The binder covers a patch of the bacterial motility quorum-sensing regulator MqsR where helix, strand and loop residues meet. This surface mixes arginines and other polar side chains with aromatic rings, a methionine and backbone groups open to hydrogen bonding.

The target sequence: MEKRRAHYDLRAIQAQMSTVAGLRMTVTARHDALRAGVSLQAAVSIIQTLDQTCFYKSMTTHRSHDVWQDVYHGSWRGRMLYIKFQQDATGYFTISFKDI

The starting binder, a nanobody: EVQLQASGGGLVQAGGSLRLSCAASGRTSSIYLMAWFRQAPGKEREFVTAINWKTDYSSYTDSVKGRFTISRDNAKNTVYLEMNSLKPEDTAVYYCATTELPVASRGFTPKNFQYWGQGTQVTVSS

Numbering is sequential along each chain and follows no antibody scheme. All structures here are predicted, and every verdict on binding is computed from their interfaces rather than measured.

Of the nanobody's binding loops, CDR1 sets Tyr32 against target His73 and Met80. CDR2 lies along target Arg4 to Ala6 and Gln52 to Tyr56, while CDR3 reaches target Thr49 and the region from His73 to Met80. Each candidate is made from, and compared with, the reference: the best design so far, initially the starting nanobody.

## Candidate 1

What does Y57T+L101K do to predicted binding?

It causes a large predicted loss. In the reference, CDR2 Tyr57 rests against target Arg5, Gln52 and Phe55 and hydrogen-bonds to the Ala6 backbone, while CDR3 Leu101 meets target Gly78 and Met80. The candidate cannot be placed reliably. Losing the ring or adding charge beside the methionine could each be responsible.

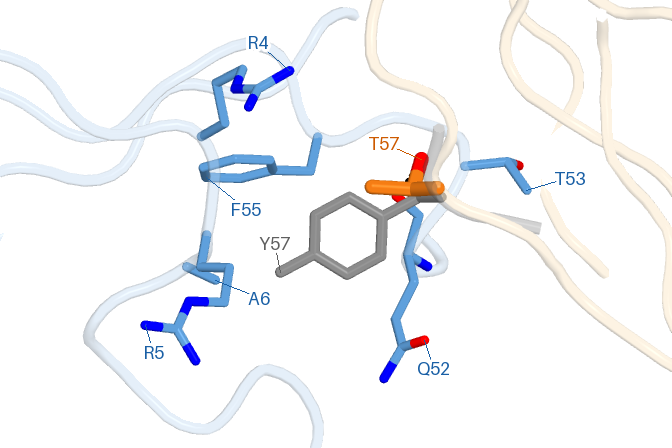
Y57T near target Arg5, Gln52 and Phe55, with the old side chain gray, the new one orange and target residues blue. Throughout, dashed lines are the polar contacts of just the one model drawn; the description keeps to bonds found in a majority of the models.

## Candidate 2

How does K54Y+D56H, in CDR2, fare?

It comes out far behind in the prediction. The backbone of binder Lys54 hydrogen-bonds to target Arg4, which binder Asp56 only grazes. The candidate has no trustworthy pose, so whether the new rings or the lost charges matter more stays open.

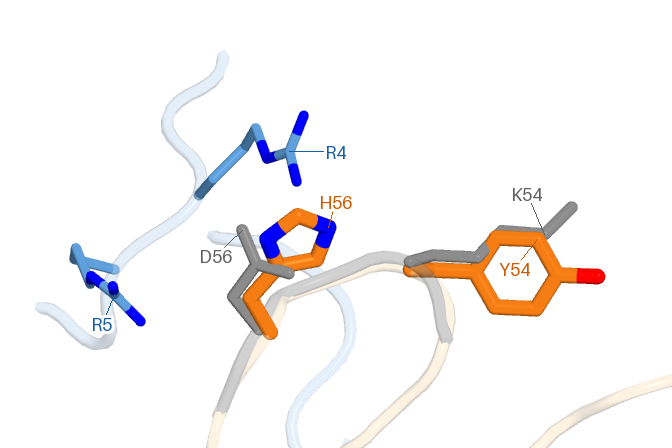
K54Y+D56H laid onto the earlier pose, beside target Arg4 and Arg5.

## Candidate 3

What follows from N52D+P102L?

Computed binding goes down sharply, and no dependable pose emerges. In the reference, CDR2 Asn52 hydrogen-bonds to the target Thr53 backbone, and CDR3 Pro102 nestles against target His73, Gly74, Ser75 and Met80. Aspartate lacks asparagine's side-chain hydrogen-bond donor and leucine lacks proline's rigidity; either might explain the drop.

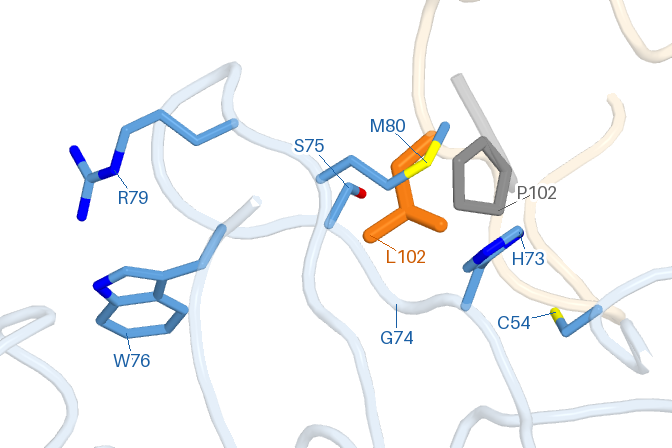
P102L laid onto the earlier pose, near target His73, Gly74, Ser75 and Met80.

## Candidate 4

Does Y57N+F108T change the prediction?

Hardly: the pair is predicted to be harmless, and the reference stays. Binder Asn57 touches target Gln52 and bonds to its backbone, giving up tyrosine's contacts with Arg5, Ala6 and Phe55. In CDR3, Thr108 loses phenylalanine's faint touch on target Asp51 and Thr53. Hydrogen bonds from binder Tyr32 to target Cys54 and binder Lys54 to target Arg4 also go, but binder Arg72 no longer sits close to the like-charged Arg4, which may compensate.

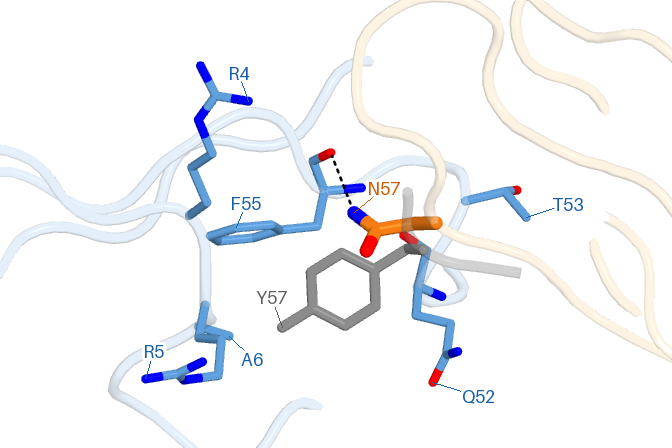
Y57N with target Arg5, Ala6, Gln52 and Phe55.

## Candidate 5

Where does K54R+S105A land?

It comes out ahead in the prediction and becomes the reference. CDR2 Arg54 keeps the backbone bond to target Arg4, packs against Arg4 and Tyr56, and hydrogen-bonds to the Tyr56 backbone. In CDR3, Ser105 only brushes target Thr49 and Asp51, whereas Ala105 bonds backbone to backbone with Thr49. Binder Asn52 gains a bond to the target Phe55 backbone, and binder Pro102 loses its bond to target Ser75. The new contacts seem to outweigh having like charges close together, though neither substitution can be credited alone.

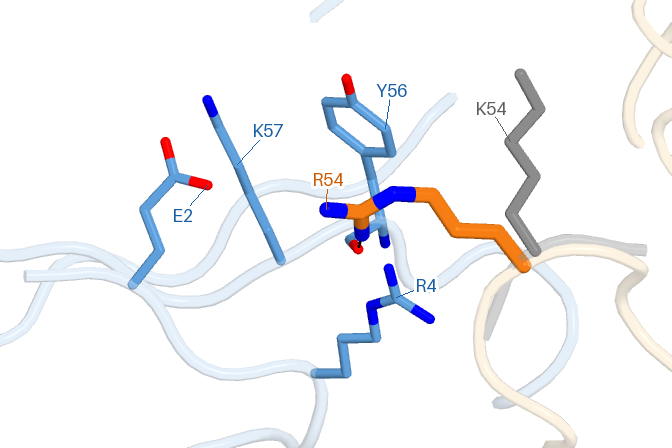
K54R with target Arg4 and Tyr56.

## Candidate 6

What is the effect of L33I+L101F?

The result is a poorer predicted binder. CDR1 position 33 skims target Thr53 with either residue. Binder Phe101, however, scarcely reaches target Met80, where leucine sits against both Gly78 and Met80. A rigid ring may fit this spot less well.

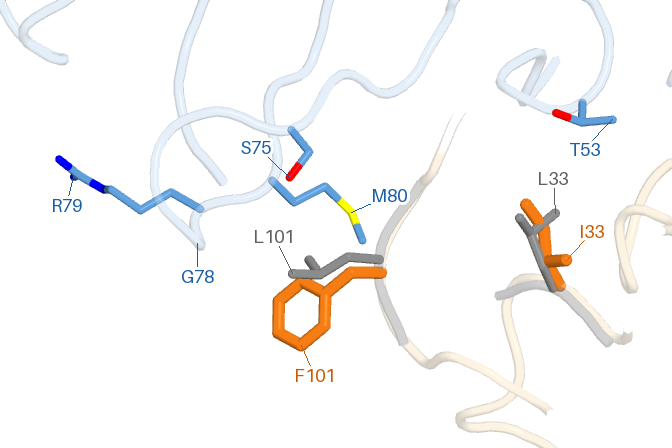
L33I+L101F with target Thr53, Gly78 and Met80.

## Candidate 7

How does CDR2 take T55P+S59G?

The pair is predicted to be very harmful, leaving no reliable pose. In the reference, binder Thr55 lies against target Phe55 and Tyr56, and binder Ser59 lightly touches target Asp51 and Thr53. Proline restricts the backbone and glycine loosens it, so either could distort the loop.

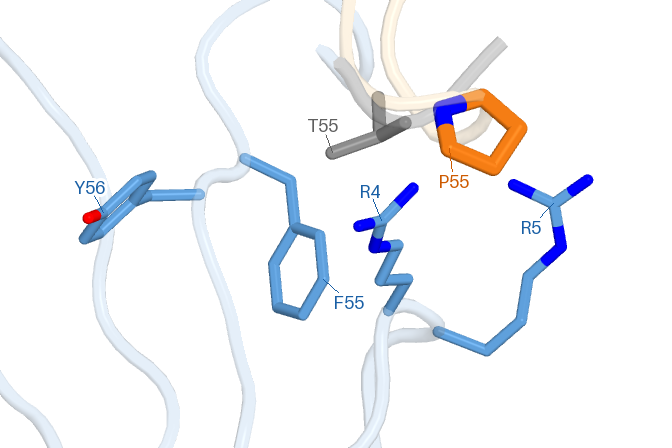
T55P laid onto the earlier pose, near target Phe55 and Tyr56.

## Candidate 8

What about T55D+S59N at the same positions?

This is a large predicted loss, with the binder's placement uncertain. Charged aspartate may be ill suited to threonine's place against target Phe55 and Tyr56, but binder Asn59 could also contribute.

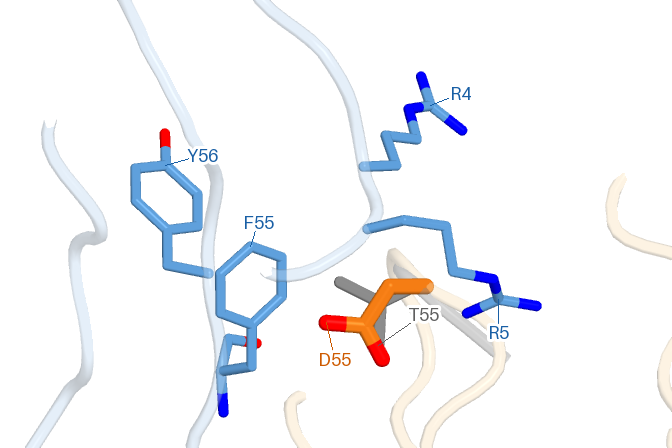
T55D laid onto the earlier pose, near target Arg5, Phe55 and Tyr56.

## Candidate 9

What does L101M do alone?

Computed binding goes up, and Met101 is carried forward. It keeps leucine's contact with target Met80 and trades Gly78 for Arg79, although binder Asn52 loses its bond to the target Phe55 backbone. A flexible, unbranched, uncharged chain plausibly follows this target loop more closely.

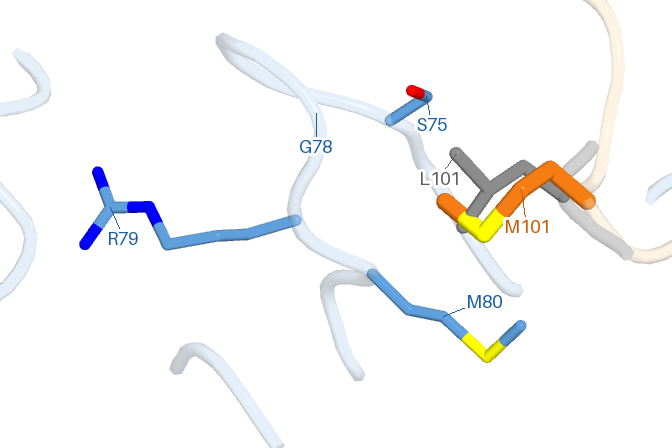
L101M with target Gly78, Arg79 and Met80.

## Candidate 10

How does D56I compare?

It falls far behind in the prediction. Binder Ile56 packs against target Arg5, which aspartate only grazes, and binder Asn52 regains its bond to target Phe55. Yet binder Ser58 loses its backbone bond to target Gln52, and binder Phe108 leaves target Asp51. Aspartate may help through loop shape, or through its charge near the target's arginines.

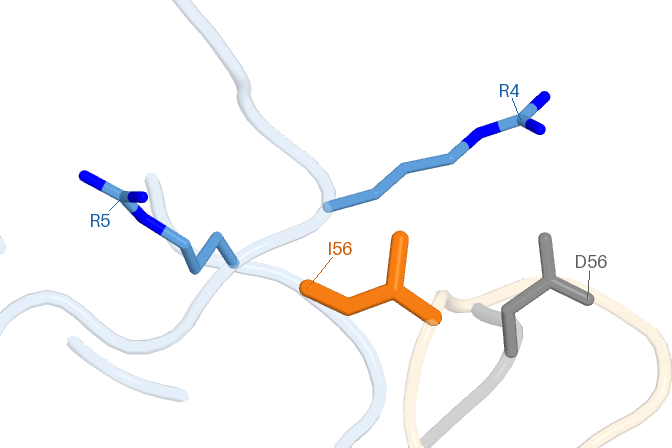
D56I beside target Arg4 and Arg5.

## Candidate 11

What comes of Y57R+E100D?

Computed binding drops steeply. Binder Arg57 touches and hydrogen-bonds to target Gln52 but loses tyrosine's contacts with Arg5, Ala6 and Phe55. Binder Arg54 also loses its packing and backbone bond with target Arg4. CDR3 position 100 remains marginal to target Met80, so position 57 seems the likelier cause.

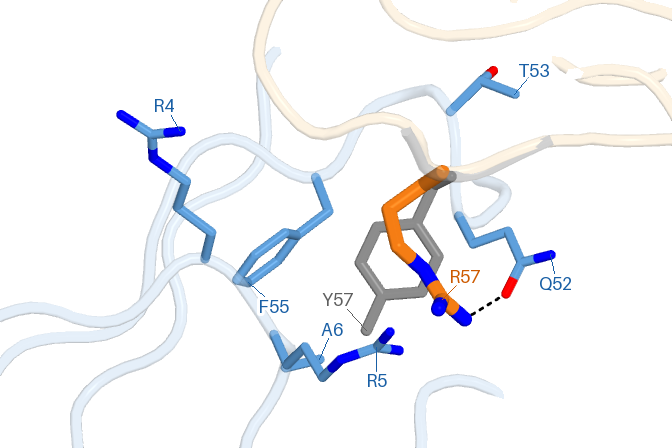
Y57R with target Arg4, Arg5, Gln52 and Phe55.

## Candidate 12

How does M101Y+N112R, in CDR3, turn out?

It is a much poorer predicted binder. Methionine's packing against target Arg79 and Met80 disappears, and binder Tyr101 finds no lasting contact. Binder position 112 has none before or after. As with phenylalanine, a ring at 101 may fit badly, though neither ring is tested alone.

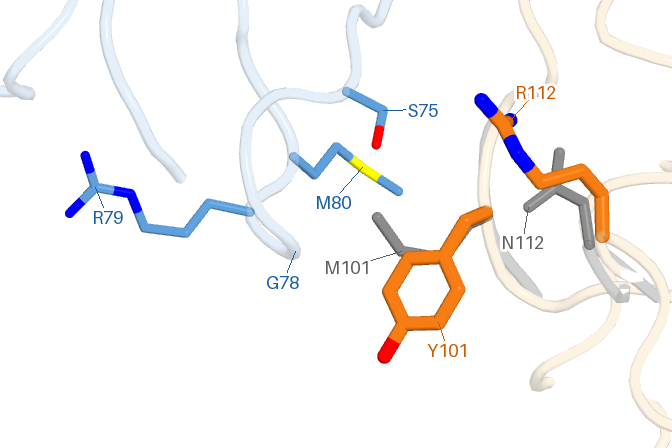
M101Y+N112R with target Arg79 and Met80.

## Candidate 13

Which way does Y57W+A104P move computed binding?

Far down. Binder Trp57 meets target Gln52 and Thr53, no longer reaching Arg5, Ala6 or Phe55. CDR3 Pro104 keeps alanine's contact with target Thr49 and adds Cys54, and nearby binder residues gain contacts with target Asp51 and Thr53. However, binder Ser58 and Ala105 lose their backbone bonds to target Gln52 and Thr49, and binder Arg54 its packing with target Arg4. The new contacts apparently cannot replace the old.

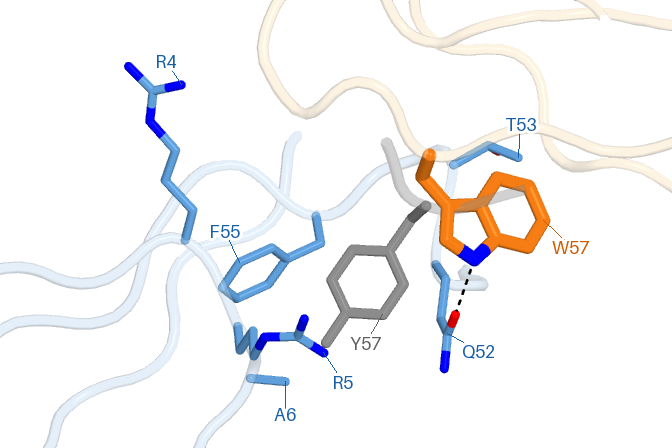
Y57W with target Arg5, Gln52, Thr53 and Phe55.

## Candidate 14

What happens with Y57R+S58D?

A large predicted loss follows. Binder Asp58 keeps serine's backbone bond to target Gln52 and adds a side-chain bond. Binder Arg57 retains only the Gln52 packing and lies near target Arg5, where repulsion is plausible. Binder Tyr32 also loses its bond to target Cys54, and binder Arg54 its packing with target Arg4.

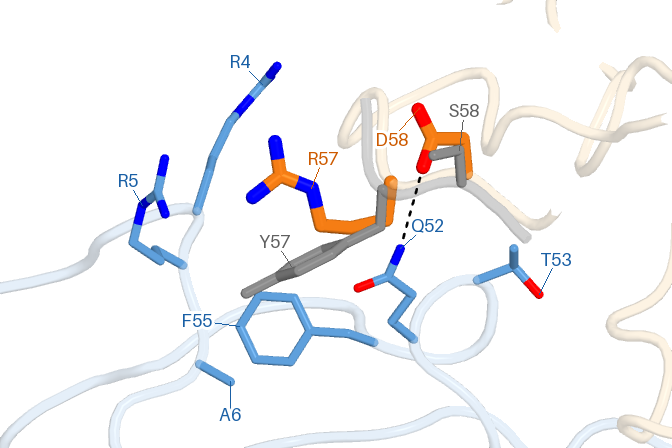
Y57R+S58D with target Arg4, Arg5 and Gln52.

## Candidate 15

And the opposite charge, Y57D?

It is predicted to be very harmful. Of tyrosine's target partners, binder Asp57 keeps only Gln52, and it forms no salt bridge with Arg5. Binder Asn52 regains its bond to target Phe55, but binder Arg54 and Phe108 stop packing against target Arg4 and Asp51. A complementary charge does not appear to stand in for the ring.

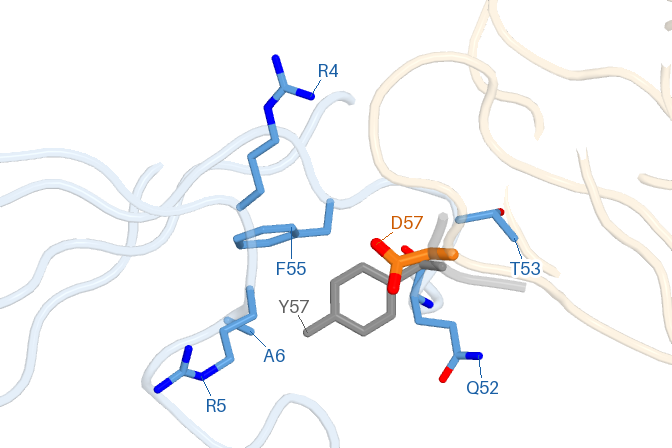
Y57D with target Arg5, Gln52 and Phe55.

## Candidate 16

How does a smaller ring, Y57H, perform?

It comes out far behind in the prediction. Binder His57 still lies against target Gln52 and Phe55, but loses Arg5 and bonds to the backbone of Arg4 instead of Ala6. This suggests that a ring is not enough, and that tyrosine's reach and hydroxyl matter.

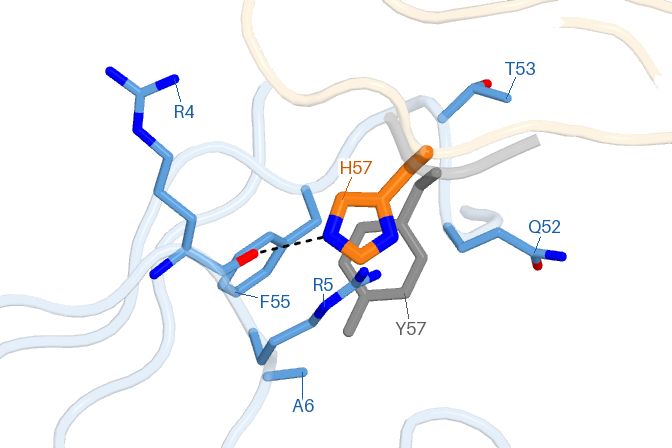
Y57H with target Arg4, Ala6, Gln52 and Phe55.

## Candidate 17

What does S59R+P102I bring?

It brings a large predicted loss. Binder Arg59 turns serine's hydrogen bond with target Asp51 into a salt bridge, but binder Ile102 holds only target His73, losing proline's Gly74 and Met80 contacts. Binder Arg54 and Met101 lose packing with target Arg4 and Arg79, and binder Ser58 its bond to target Gln52. Proline's compact ring may help seat the binder.

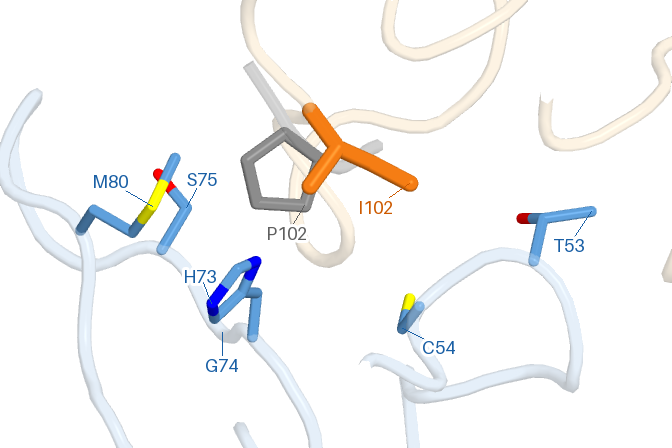
P102I with target His73, Gly74 and Met80.

## Candidate 18

Where does E100R+A104G, in CDR3, stand?

It is a predicted gain and becomes the reference. Binder Arg100, like glutamate, only grazes target Met80. Binder Gly104 exchanges alanine's packing against target Thr49 for light touches on Thr49, Asp51 and Cys54. These contacts do not explain the gain, and neither substitution is tested separately.

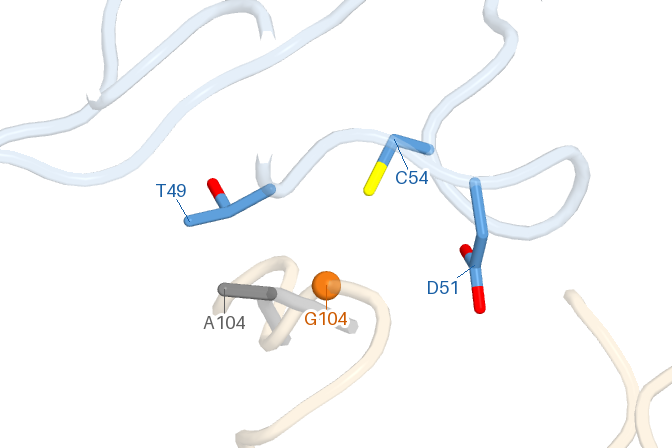
A104G with target Thr49, Asp51 and Cys54.

## What the predictions favor

The best design carries K54R+E100R+L101M+A104G+S105A. It is a far better predicted binder than the start, with a confidently modelled interface.

Its sequence: EVQLQASGGGLVQAGGSLRLSCAASGRTSSIYLMAWFRQAPGKEREFVTAINWRTDYSSYTDSVKGRFTISRDNAKNTVYLEMNSLKPEDTAVYYCATTRMPVGARGFTPKNFQYWGQGTQVTVSS

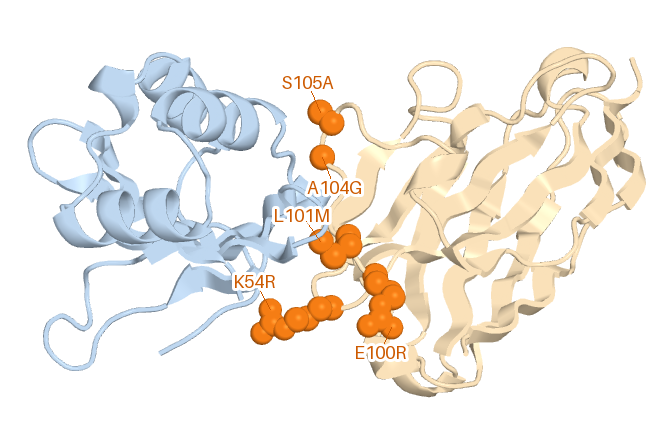
The final complex, with the target pale blue, the binder pale orange and side chains that differ from the start as orange spheres.

In CDR2, the predictions favor tyrosine at 57, spanning target Arg5, Ala6, Gln52 and Phe55. Every candidate replacing it falls far behind except Y57N+F108T, which only draws level. They also favor keeping binder Asp56, despite its slight contact. Around these, the best design sets Arg54 against target Arg4 and Tyr56 and Thr55 against target Phe55 and Tyr56, with binder Asn52 and Ser58 supplying hydrogen bonds.

Around target His73 and Met80, the favored binder residues are a flexible, nonpolar methionine at 101 and proline at 102, alongside Tyr32, which is never varied. Small residues at binder 104 and 105 appear to suit the helix at target Thr49, although they, like binder Arg54 and Arg100, are tested only in pairs.

The predictions discourage aspartate or histidine at binder 57 and isoleucine at 56. On the weaker evidence of paired substitutions, they also discourage arginine, threonine or tryptophan at 57, rings or lysine at 101, branched chains at 102, and proline or aspartate at 55. A new contact, even a salt bridge, is no assurance of a predicted gain when existing packing and backbone hydrogen bonds are lost with it.